# Editing an antibody against a phage tail assembly protein

The antibody Fv covered a surface of loops, strand residues and helical turns on a phage tail assembly protein from Gammaproteobacteria. Its heavy chain lay mainly over a charged, partly helical patch, and its light chain reached across the neighboring loops. Every structure and binding effect described here was predicted by computer, not measured.

Target sequence: MSKENVVTLEKPIKRGEQEITEVTLIKPTAGTLRGVGLAAVASSEVDALIKVLPRMTAPNLTEQEIATLELPDFVALAGKVVGFLSPSSVQ

Starting design: VH: QVQLQQWGAGLLKPSETLSLTCAVYGGSLSGYYWSWIRQPPGKGLEWIGEIDKDGFRFYNPSLKSRVTMSVDTSKNQFSLKVSSVTAADTAVYFCARAPSFYPSIDVWGKGTTVTVSS VL: QSVLTQPPSASGTPGQRVSISCSGSSSNIGIFYVWWYQQLPGTAPKLLIFDNDQRPSGVPDRFSGSKSGTSASLAISGLRSEDEADYYCAATDYSLDSGVFGTGTKVTVL

Computed backbone of the complex, before any changes:
Amino acid sequence: MSKENVVTLEKPIKRGEQEITEVTLIKPTAGTLRGVGLAAVASSEVDALIKVLPRMTAPNLTEQEIATLELPDFVALAGKVVGFLSPSSVQ
Amino acid sequence: QVQLQQWGAGLLKPSETLSLTCAVYGGSLSGYYWSWIRQPPGKGLEWIGEIDKDGFRFYNPSLKSRVTMSVDTSKNQFSLKVSSVTAADTAVYFCARAPSFYPSIDVWGKGTTVTVSS
Amino acid sequence: QSVLTQPPSASGTPGQRVSISCSGSSSNIGIFYVWWYQQLPGTAPKLLIFDNDQRPSGVPDRFSGSKSGTSASLAISGLRSEDEADYYCAATDYSLDSGVFGTGTKVTVL
């Protein structure tokens, strides 16, 4: 588990008595993207990212949690997703 | 507050298609995943798959070739089909609501017993 | 294919504490949250514990969950006859690309 696949949230997500402060991005497969256009994910369309991130995050975030992230946190997660699509990734 | 009511044919012959429907009362399809889980007699639980209101589907890879799920937003319902059934598909089938991906289930249907004759 | 292993049974007398283990791996419990379900005889399962150790409304505080490393545990303190049920852990497994349930534990109240 490499820290380059971990996003530290600027604003933690609250779940009852606990907070989620770090989210690990799991490298996707084609199955992870099923039903969501690859081009839409690659271009960081908000609706596409909301659909794929629950399957690519540990802990599994809900769509509601992702849709209500502060923009810097959303962009950080989106950057990791797009990074997985790069053929020359140093990760 | 959300309640799930499920129905479908309970007795099938081998090679037939299992078809079950689940209706959602007291809530919207939006914002959740809608799951099917099965339990063979005397055995544990097996996650089959899930679908959201937009028709985004995700299936257990071991069953994926035979499973189709659908959603009907106008009726607030979702459905499961399992093709080419055998005796191994005999189980109680539950519909369920999941707030997150995979087996994060917070509401369960009451179950439908499906028997595939040998 | 069960990747989450639970003891097949556990028992206690009323008032005792019973613990149920759920042994997983780095591809599931090691990085994902654990959920627990109670299934009373002849009924559908119900959510008992979410996100490792959280109780939904209506679940008594004598039920508690914990997670350490790649294993999780459910504890029932003050055991009562109505706790006689099957208990399942569950988690995401990224290697299988699937949700997985534990093998199940039947709790008997003696």
């Amino acid at each position: 588990m490499s820290k380059e696949n971990v996003v530290t949230l600027e604003k933690p997500i609250k779940r009852g008595e606990q907070e989620i402060t770090e989210v690990t991005l799991i490298k996707p497969t084609a199955g992870t993207l099923r039903g969501v256009g690859l081009a839409a994910v690659a271009s960081s369309e908000v609706d596409a990212l909301i659909k794929v991130l629950p399957r690519m995050t540990a802990p599994n975030l809900t769509e509601q949690e992702i849709a209500t992230l502060e923009l810097p946190d959303f962009v950080a997660l989106a950057g990791k997703v797009v990074g997985f699509l790069s053929p020359s990734s140093v990760q | 507050q959300v309640q799930l009511q499920q129905w479908g044919a309970g007795l099938l012959k081998p090679s037939e298609t299992l078809s079950l429907t689940c209706a959602v009362y007291g809530g919207s399809l939006s914002g959740y995943y809608w799951s099917w889980i099965r339990q063979p007699p005397g055995k544990g639980l097996e996650w089959i798959g899930e679908i959201d209101k937009d028709g985004f589907r995700f299936y257990n890879p071991s069953l994926k070739s035979r499973v189709t799920m659908s959603v009907d937003t106008s009726k607030n319902q979702f459905s499961l089909k399992v093709s080419s059934v055998t005796a191994a598909d005999t189980a109680v089938y539950f519909c369920a609501r999941a707030p997150s991906f995979y087996p994060s289930i917070d509401v369960w249907g009451k179950g439908t017993t499906v028997t595939v004759s040998s | 294919q069960s990747v989450l292993t639970q003891p097949p049974s556990a028992s206690g007398t009323p008032g005792q504490r019973v613990s149920i283990s759920c042994s997983g791996s780095s591809s599931n419990i090691g990085i994902f949250y654990v959920w627990w379900y109670q299934q009373l005889p002849g009924t559908a399962p119900k959510l008992l514990i979410f996100d490792n150790d959280q109780r939904p409304s209506g679940v008594p505080d004598r039920f508690s969950g914990s997670k350490s490393g790649t294993s999780a545990s459910l504890a029932i303190s003050g055991l009562r006859s109505e706790d006689e049920a099957d208990y399942y852990c569950a988690a995401t497994d990224y290697s299988l690309d699937s949700g997985v349930f534990g093998t199940g534990t039947k709790v008997t109240v003696l």

Residues are numbered sequentially along each chain, not by an antibody scheme. Each candidate was made from the best design so far, called the parent, and compared with it.

## Light-chain Phe32 to Tyr

Changing light-chain Phe32 to Tyr in CDR-L1 left predicted binding about the same. Either ring rested against target Ala58 and Asn60, and the added hydroxyl found no partner. The starting design remained the parent.

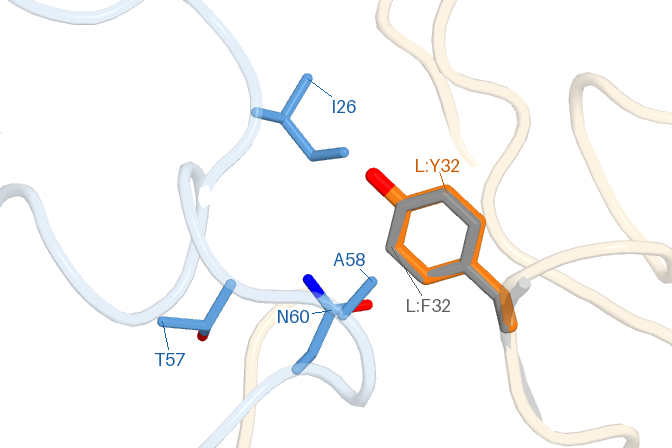
Light-chain Phe32 to Tyr, with the old side chain gray, the new one orange, and target Ile26, Thr57, Ala58 and Asn60 blue. These views use one predicted model apiece and draw its polar contacts as dashes; a bond that most other predictions lack is treated as absent in the text.

## Heavy-chain Ser100 to Asp

Heavy-chain Ser100 to Asp, in CDR-H3, gave a large predicted loss. The serine had hydrogen-bonded to the backbone of target Asn60, but this candidate could not be placed reliably on the target. Aspartate lacks serine's donor hydroxyl, and its charge may have been costly to bury.

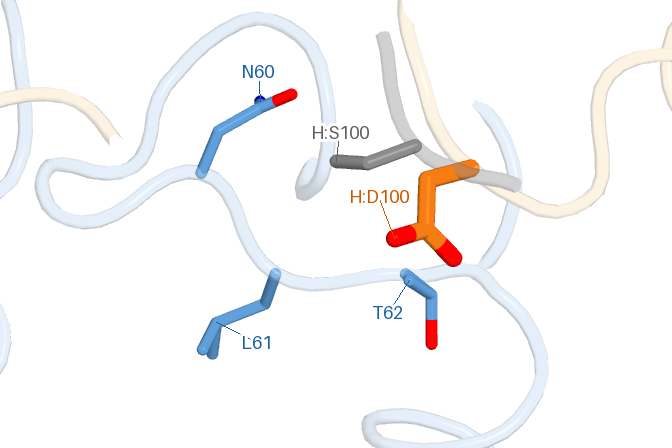
Heavy-chain Ser100 to Asp beside target Asn60, Leu61 and Thr62.

## Light-chain Phe32 to Gln

With light-chain Phe32 changed to Gln, the candidate scored far above the parent. Glutamine kept the ring's contact with target Ala58 and added hydrogen bonds to target Asn60 and the Thr57 backbone. Its amide, both donor and acceptor, probably satisfied polar groups that a ring could only cover, outweighing hydrogen bonds lost at light-chain Gln54 and Thr92. This candidate became the parent.

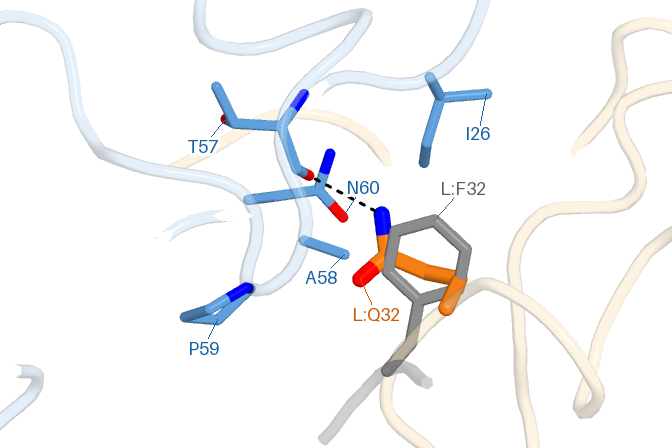
Light-chain Phe32 to Gln beside target Thr57, Ala58 and Asn60.

## Heavy-chain Asp54 to Gln

In CDR-H2, heavy-chain Asp54 to Gln was predicted to weaken binding greatly. The aspartate had formed a salt bridge with target Lys51, which a neutral amide cannot reproduce. That was the likely cause, although the candidate's placement was too uncertain to show new contacts.

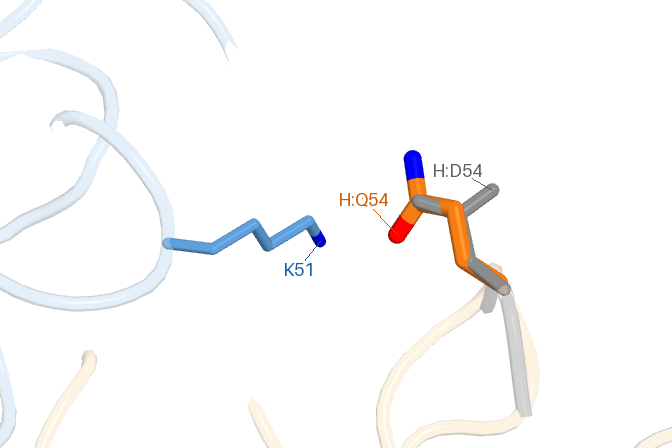
Heavy-chain Asp54 to Gln near target Lys51, with the candidate laid onto the parent's pose.

## Light-chain Thr92 to Leu

The candidate carrying light-chain Thr92 to Leu, in CDR-L3, was predicted to bind much worse. Threonine had only grazed target Asn60 in the parent, and leucine gave no dependable model of the complex. The contacts did not explain so large a loss, though the bigger, nonpolar side chain may have fitted poorly.

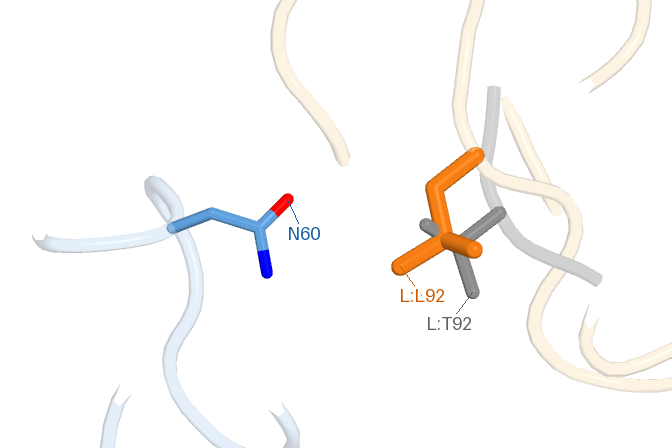
Light-chain Thr92 to Leu near target Asn60.

## Light-chain Tyr33 to Phe

Light-chain Tyr33 to Phe, which removed a hydroxyl from CDR-L1, scored far below the parent. Tyrosine had lain against target Ala58 and Pro59, whereas phenylalanine met Arg15 and Pro59. The hydroxyl had shown no bond to the target, and other contacts were both gained and lost, so the cause remained unclear.

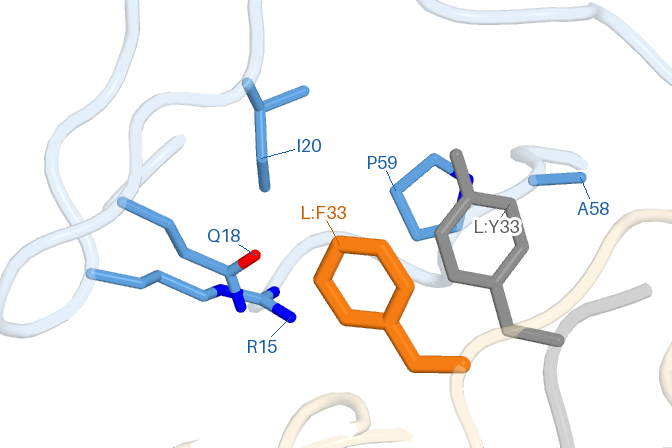
Light-chain Tyr33 to Phe among target Arg15, Ala58 and Pro59.

## Heavy-chain Phe56 to Asp

Heavy-chain Phe56 to Asp, in CDR-H2, was predicted to strengthen binding. Where the ring had leaned on target Gly35, the carboxylate formed salt bridges with target Lys51 and Arg55. That arginine also gained a hydrogen bond with heavy-chain Tyr33 and a salt bridge with heavy-chain Asp52. Complementary charge apparently suited this basic patch better than aromatic packing. The edit joined light-chain Gln32 in the parent.

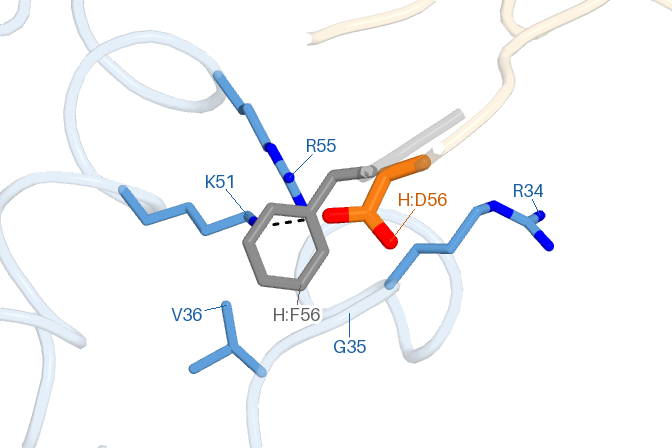
Heavy-chain Phe56 to Asp near target Gly35, Lys51 and Arg55.

## Light-chain Gln32 to Tyr

Editing light-chain Gln32 to Tyr brought a predicted loss. The ring settled against target Ile26, giving up glutamine's hydrogen bonds to target Thr57 and Asn60. Tyrosine had earlier matched phenylalanine here, suggesting that a hydroxyl at the tip of a rigid ring could not stand in for the flexible amide.

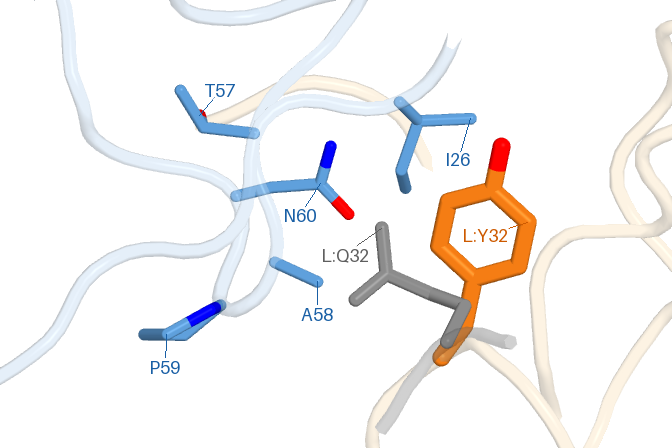
Light-chain Gln32 to Tyr beside target Ile26, Thr57 and Asn60.

## Heavy-chain Asp56 to Trp

When heavy-chain Asp56 was changed to Trp, the antibody was predicted to bind far worse. The indole touched target Gly35, Val36 and Lys51, but aspartate's salt bridges disappeared, as did the bonds from heavy-chain Tyr33 and Asp52 to target Arg55. As with phenylalanine, aromatic surface seemed a poor substitute for negative charge.

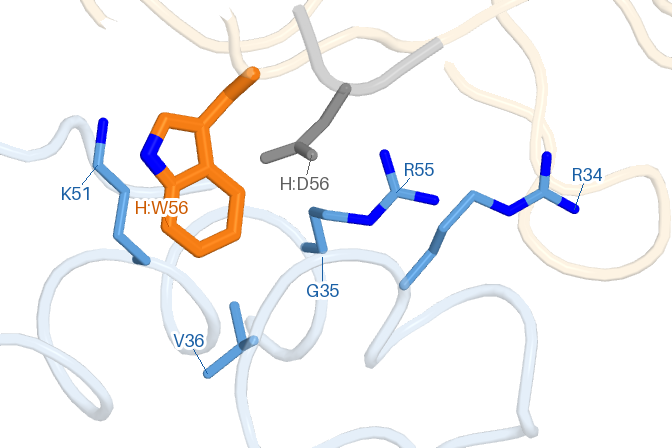
Heavy-chain Asp56 to Trp near target Gly35, Val36, Lys51 and Arg55.

## Heavy-chain Tyr33 to Asp

Heavy-chain Tyr33 to Asp, in CDR-H1, produced a steep predicted loss. Tyrosine had hydrogen-bonded to target Arg55, and no trustworthy arrangement emerged with aspartate. An acid can pair with arginine, but this one may have been too short to reach it or to fill the ring's space.

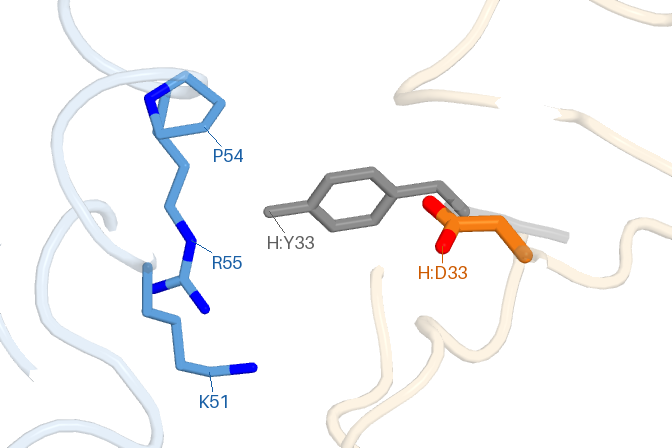
Heavy-chain Tyr33 to Asp near target Lys51, Pro54 and Arg55.

## Heavy-chain Phe58 to Trp

Enlarging heavy-chain Phe58 to Trp in CDR-H2 was predicted to weaken binding sharply. Phenylalanine had lain against target Arg34 and Arg55, while tryptophan kept only Arg55. Heavy-chain Tyr33 and Ser100 also lost hydrogen bonds, suggesting that the larger ring disturbed the wider fit.

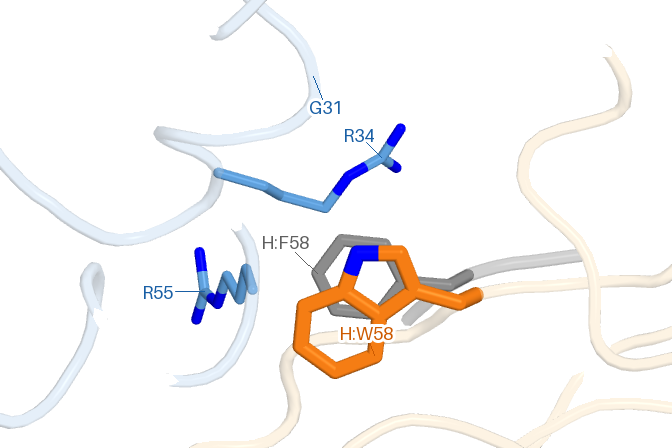
Heavy-chain Phe58 to Trp beside target Gly31, Arg34 and Arg55.

## Light-chain Asp53 to Asn

Light-chain Asp53 to Asn, in CDR-L2, scored about level with the parent. Aspartate had made no consistent contact, whereas asparagine hydrogen-bonded to target Gln18. Losses elsewhere, including heavy-chain bonds to target Arg55, may have offset this. The parent stayed as it was.

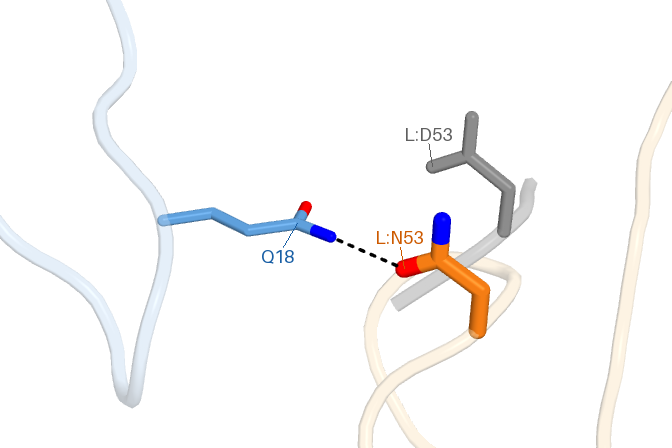
Light-chain Asp53 to Asn near target Gln18.

## Heavy-chain Pro99 to Leu and Tyr102 to Gly, light-chain Asp53 to Asn

Together, heavy-chain Pro99 to Leu, heavy-chain Tyr102 to Gly and light-chain Asp53 to Asn gave a predicted gain. In CDR-H3, leucine brushed target Thr62 as proline had, and glycine gave up tyrosine's faint contact with target Asn60. The asparagine again bonded to target Gln18, while light-chain Gln32 and Gln54 gained hydrogen bonds to the target backbone.

Since the asparagine alone had made no clear difference, the gain probably required at least one heavy-chain edit, perhaps through a more flexible loop. All three edits passed into the parent.

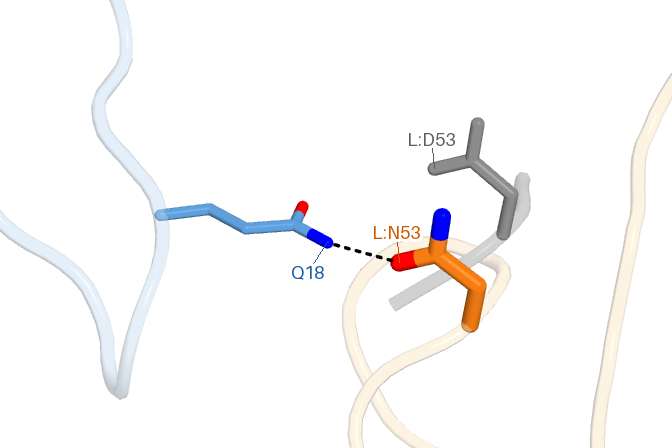
Light-chain Asp53 to Asn in the combined candidate, near target Gln18.

## Heavy-chain Gly31 to Met and Arg57 to Tyr, light-chain Asp51 to Pro

A candidate combining heavy-chain Gly31 to Met, heavy-chain Arg57 to Tyr and light-chain Asp51 to Pro scored far below the parent. In CDR-H1, methionine lay against target Glu63 and Gln64, where glycine had hardly reached Glu63. In CDR-H2, tyrosine preserved the backbone hydrogen bond to target Arg34. In CDR-L2, proline removed the salt bridge to target Arg15, a plausible cost, though no edit was tested alone.

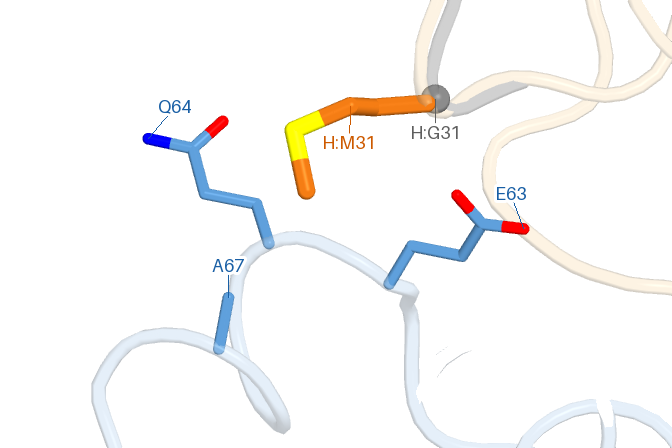
Heavy-chain Gly31 to Met beside target Glu63, Gln64 and Ala67.

## Heavy-chain Asp56 to Gln and Phe101 to Gln, light-chain Gln54 to Asn

Heavy-chain Asp56 to Gln, heavy-chain Phe101 to Gln and light-chain Gln54 to Asn were jointly predicted to weaken binding greatly. Heavy-chain Gln56 traded salt bridges for hydrogen bonds to the backbone of target Arg34 and Gly35, while heavy-chain Gln101 retained contact with target Arg55. The shorter light-chain Asn54 bonded to target Gln18 instead of the Arg15 and Glu17 backbone. Losing the acid may have mattered, as it seemed to with tryptophan, but its share could not be separated.

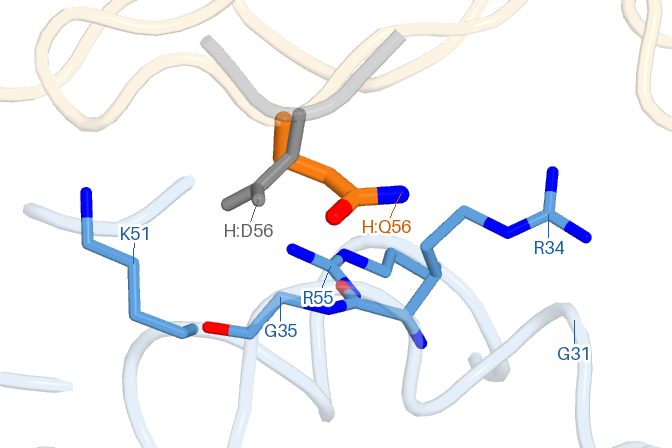
Heavy-chain Asp56 to Gln among target Arg34, Gly35, Lys51 and Arg55.

## Heavy-chain Phe58 to His

With heavy-chain Phe58 changed to His, the candidate was predicted to bind worse. Like tryptophan, histidine kept contact with target Arg55 but lost Arg34. Since larger and smaller rings both fell short, phenylalanine's shape may have best spanned these arginines.

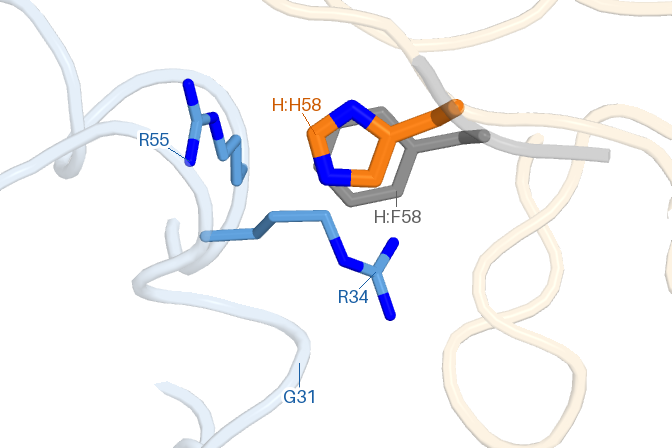
Heavy-chain Phe58 to His beside target Gly31, Arg34 and Arg55.

## The edits carried forward

The best design carried heavy-chain Phe56 to Asp, Pro99 to Leu and Tyr102 to Gly, with light-chain Phe32 to Gln and Asp53 to Asn. It was predicted to bind far better than the start, and its interface was modelled with confidence.

Final design: VH: QVQLQQWGAGLLKPSETLSLTCAVYGGSLSGYYWSWIRQPPGKGLEWIGEIDKDGDRFYNPSLKSRVTMSVDTSKNQFSLKVSSVTAADTAVYFCARALSFGPSIDVWGKGTTVTVSS VL: QSVLTQPPSASGTPGQRVSISCSGSSSNIGIQYVWWYQQLPGTAPKLLIFDNNQRPSGVPDRFSGSKSGTSASLAISGLRSEDEADYYCAATDYSLDSGVFGTGTKVTVL

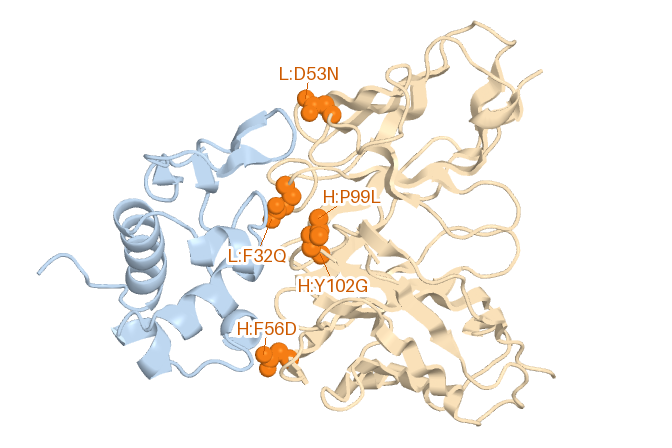
The final complex, with the target pale blue, the antibody pale orange and side chains that differ from the start as orange spheres.

## What this target wants from a binder

On the heavy chain, the predictions favored aspartates at 54 and 56, which joined Asp52 opposite the basic patch of target Lys51 and Arg55. They also favored keeping heavy-chain Tyr33 bonded to target Arg55, heavy-chain Phe58 across target Arg34 and Arg55, and the small, neutral heavy-chain Ser100 beside the target's Asn60 loop.

On the light chain, they favored an amide, Gln32, for hydrogen bonding to that loop, with Tyr33 and Thr92 retained. Light-chain Asp51 and Gln54 held the region around target Arg15, though they were altered only in combined edits.

The changes to avoid were neutralizing the heavy-chain acids at 54 or 56, adding aspartate at heavy-chain 33 or 100, and resizing the ring at heavy-chain 58. At heavy-chain 56 and light-chain 32, the predictions favored well-placed polar groups over aromatic bulk.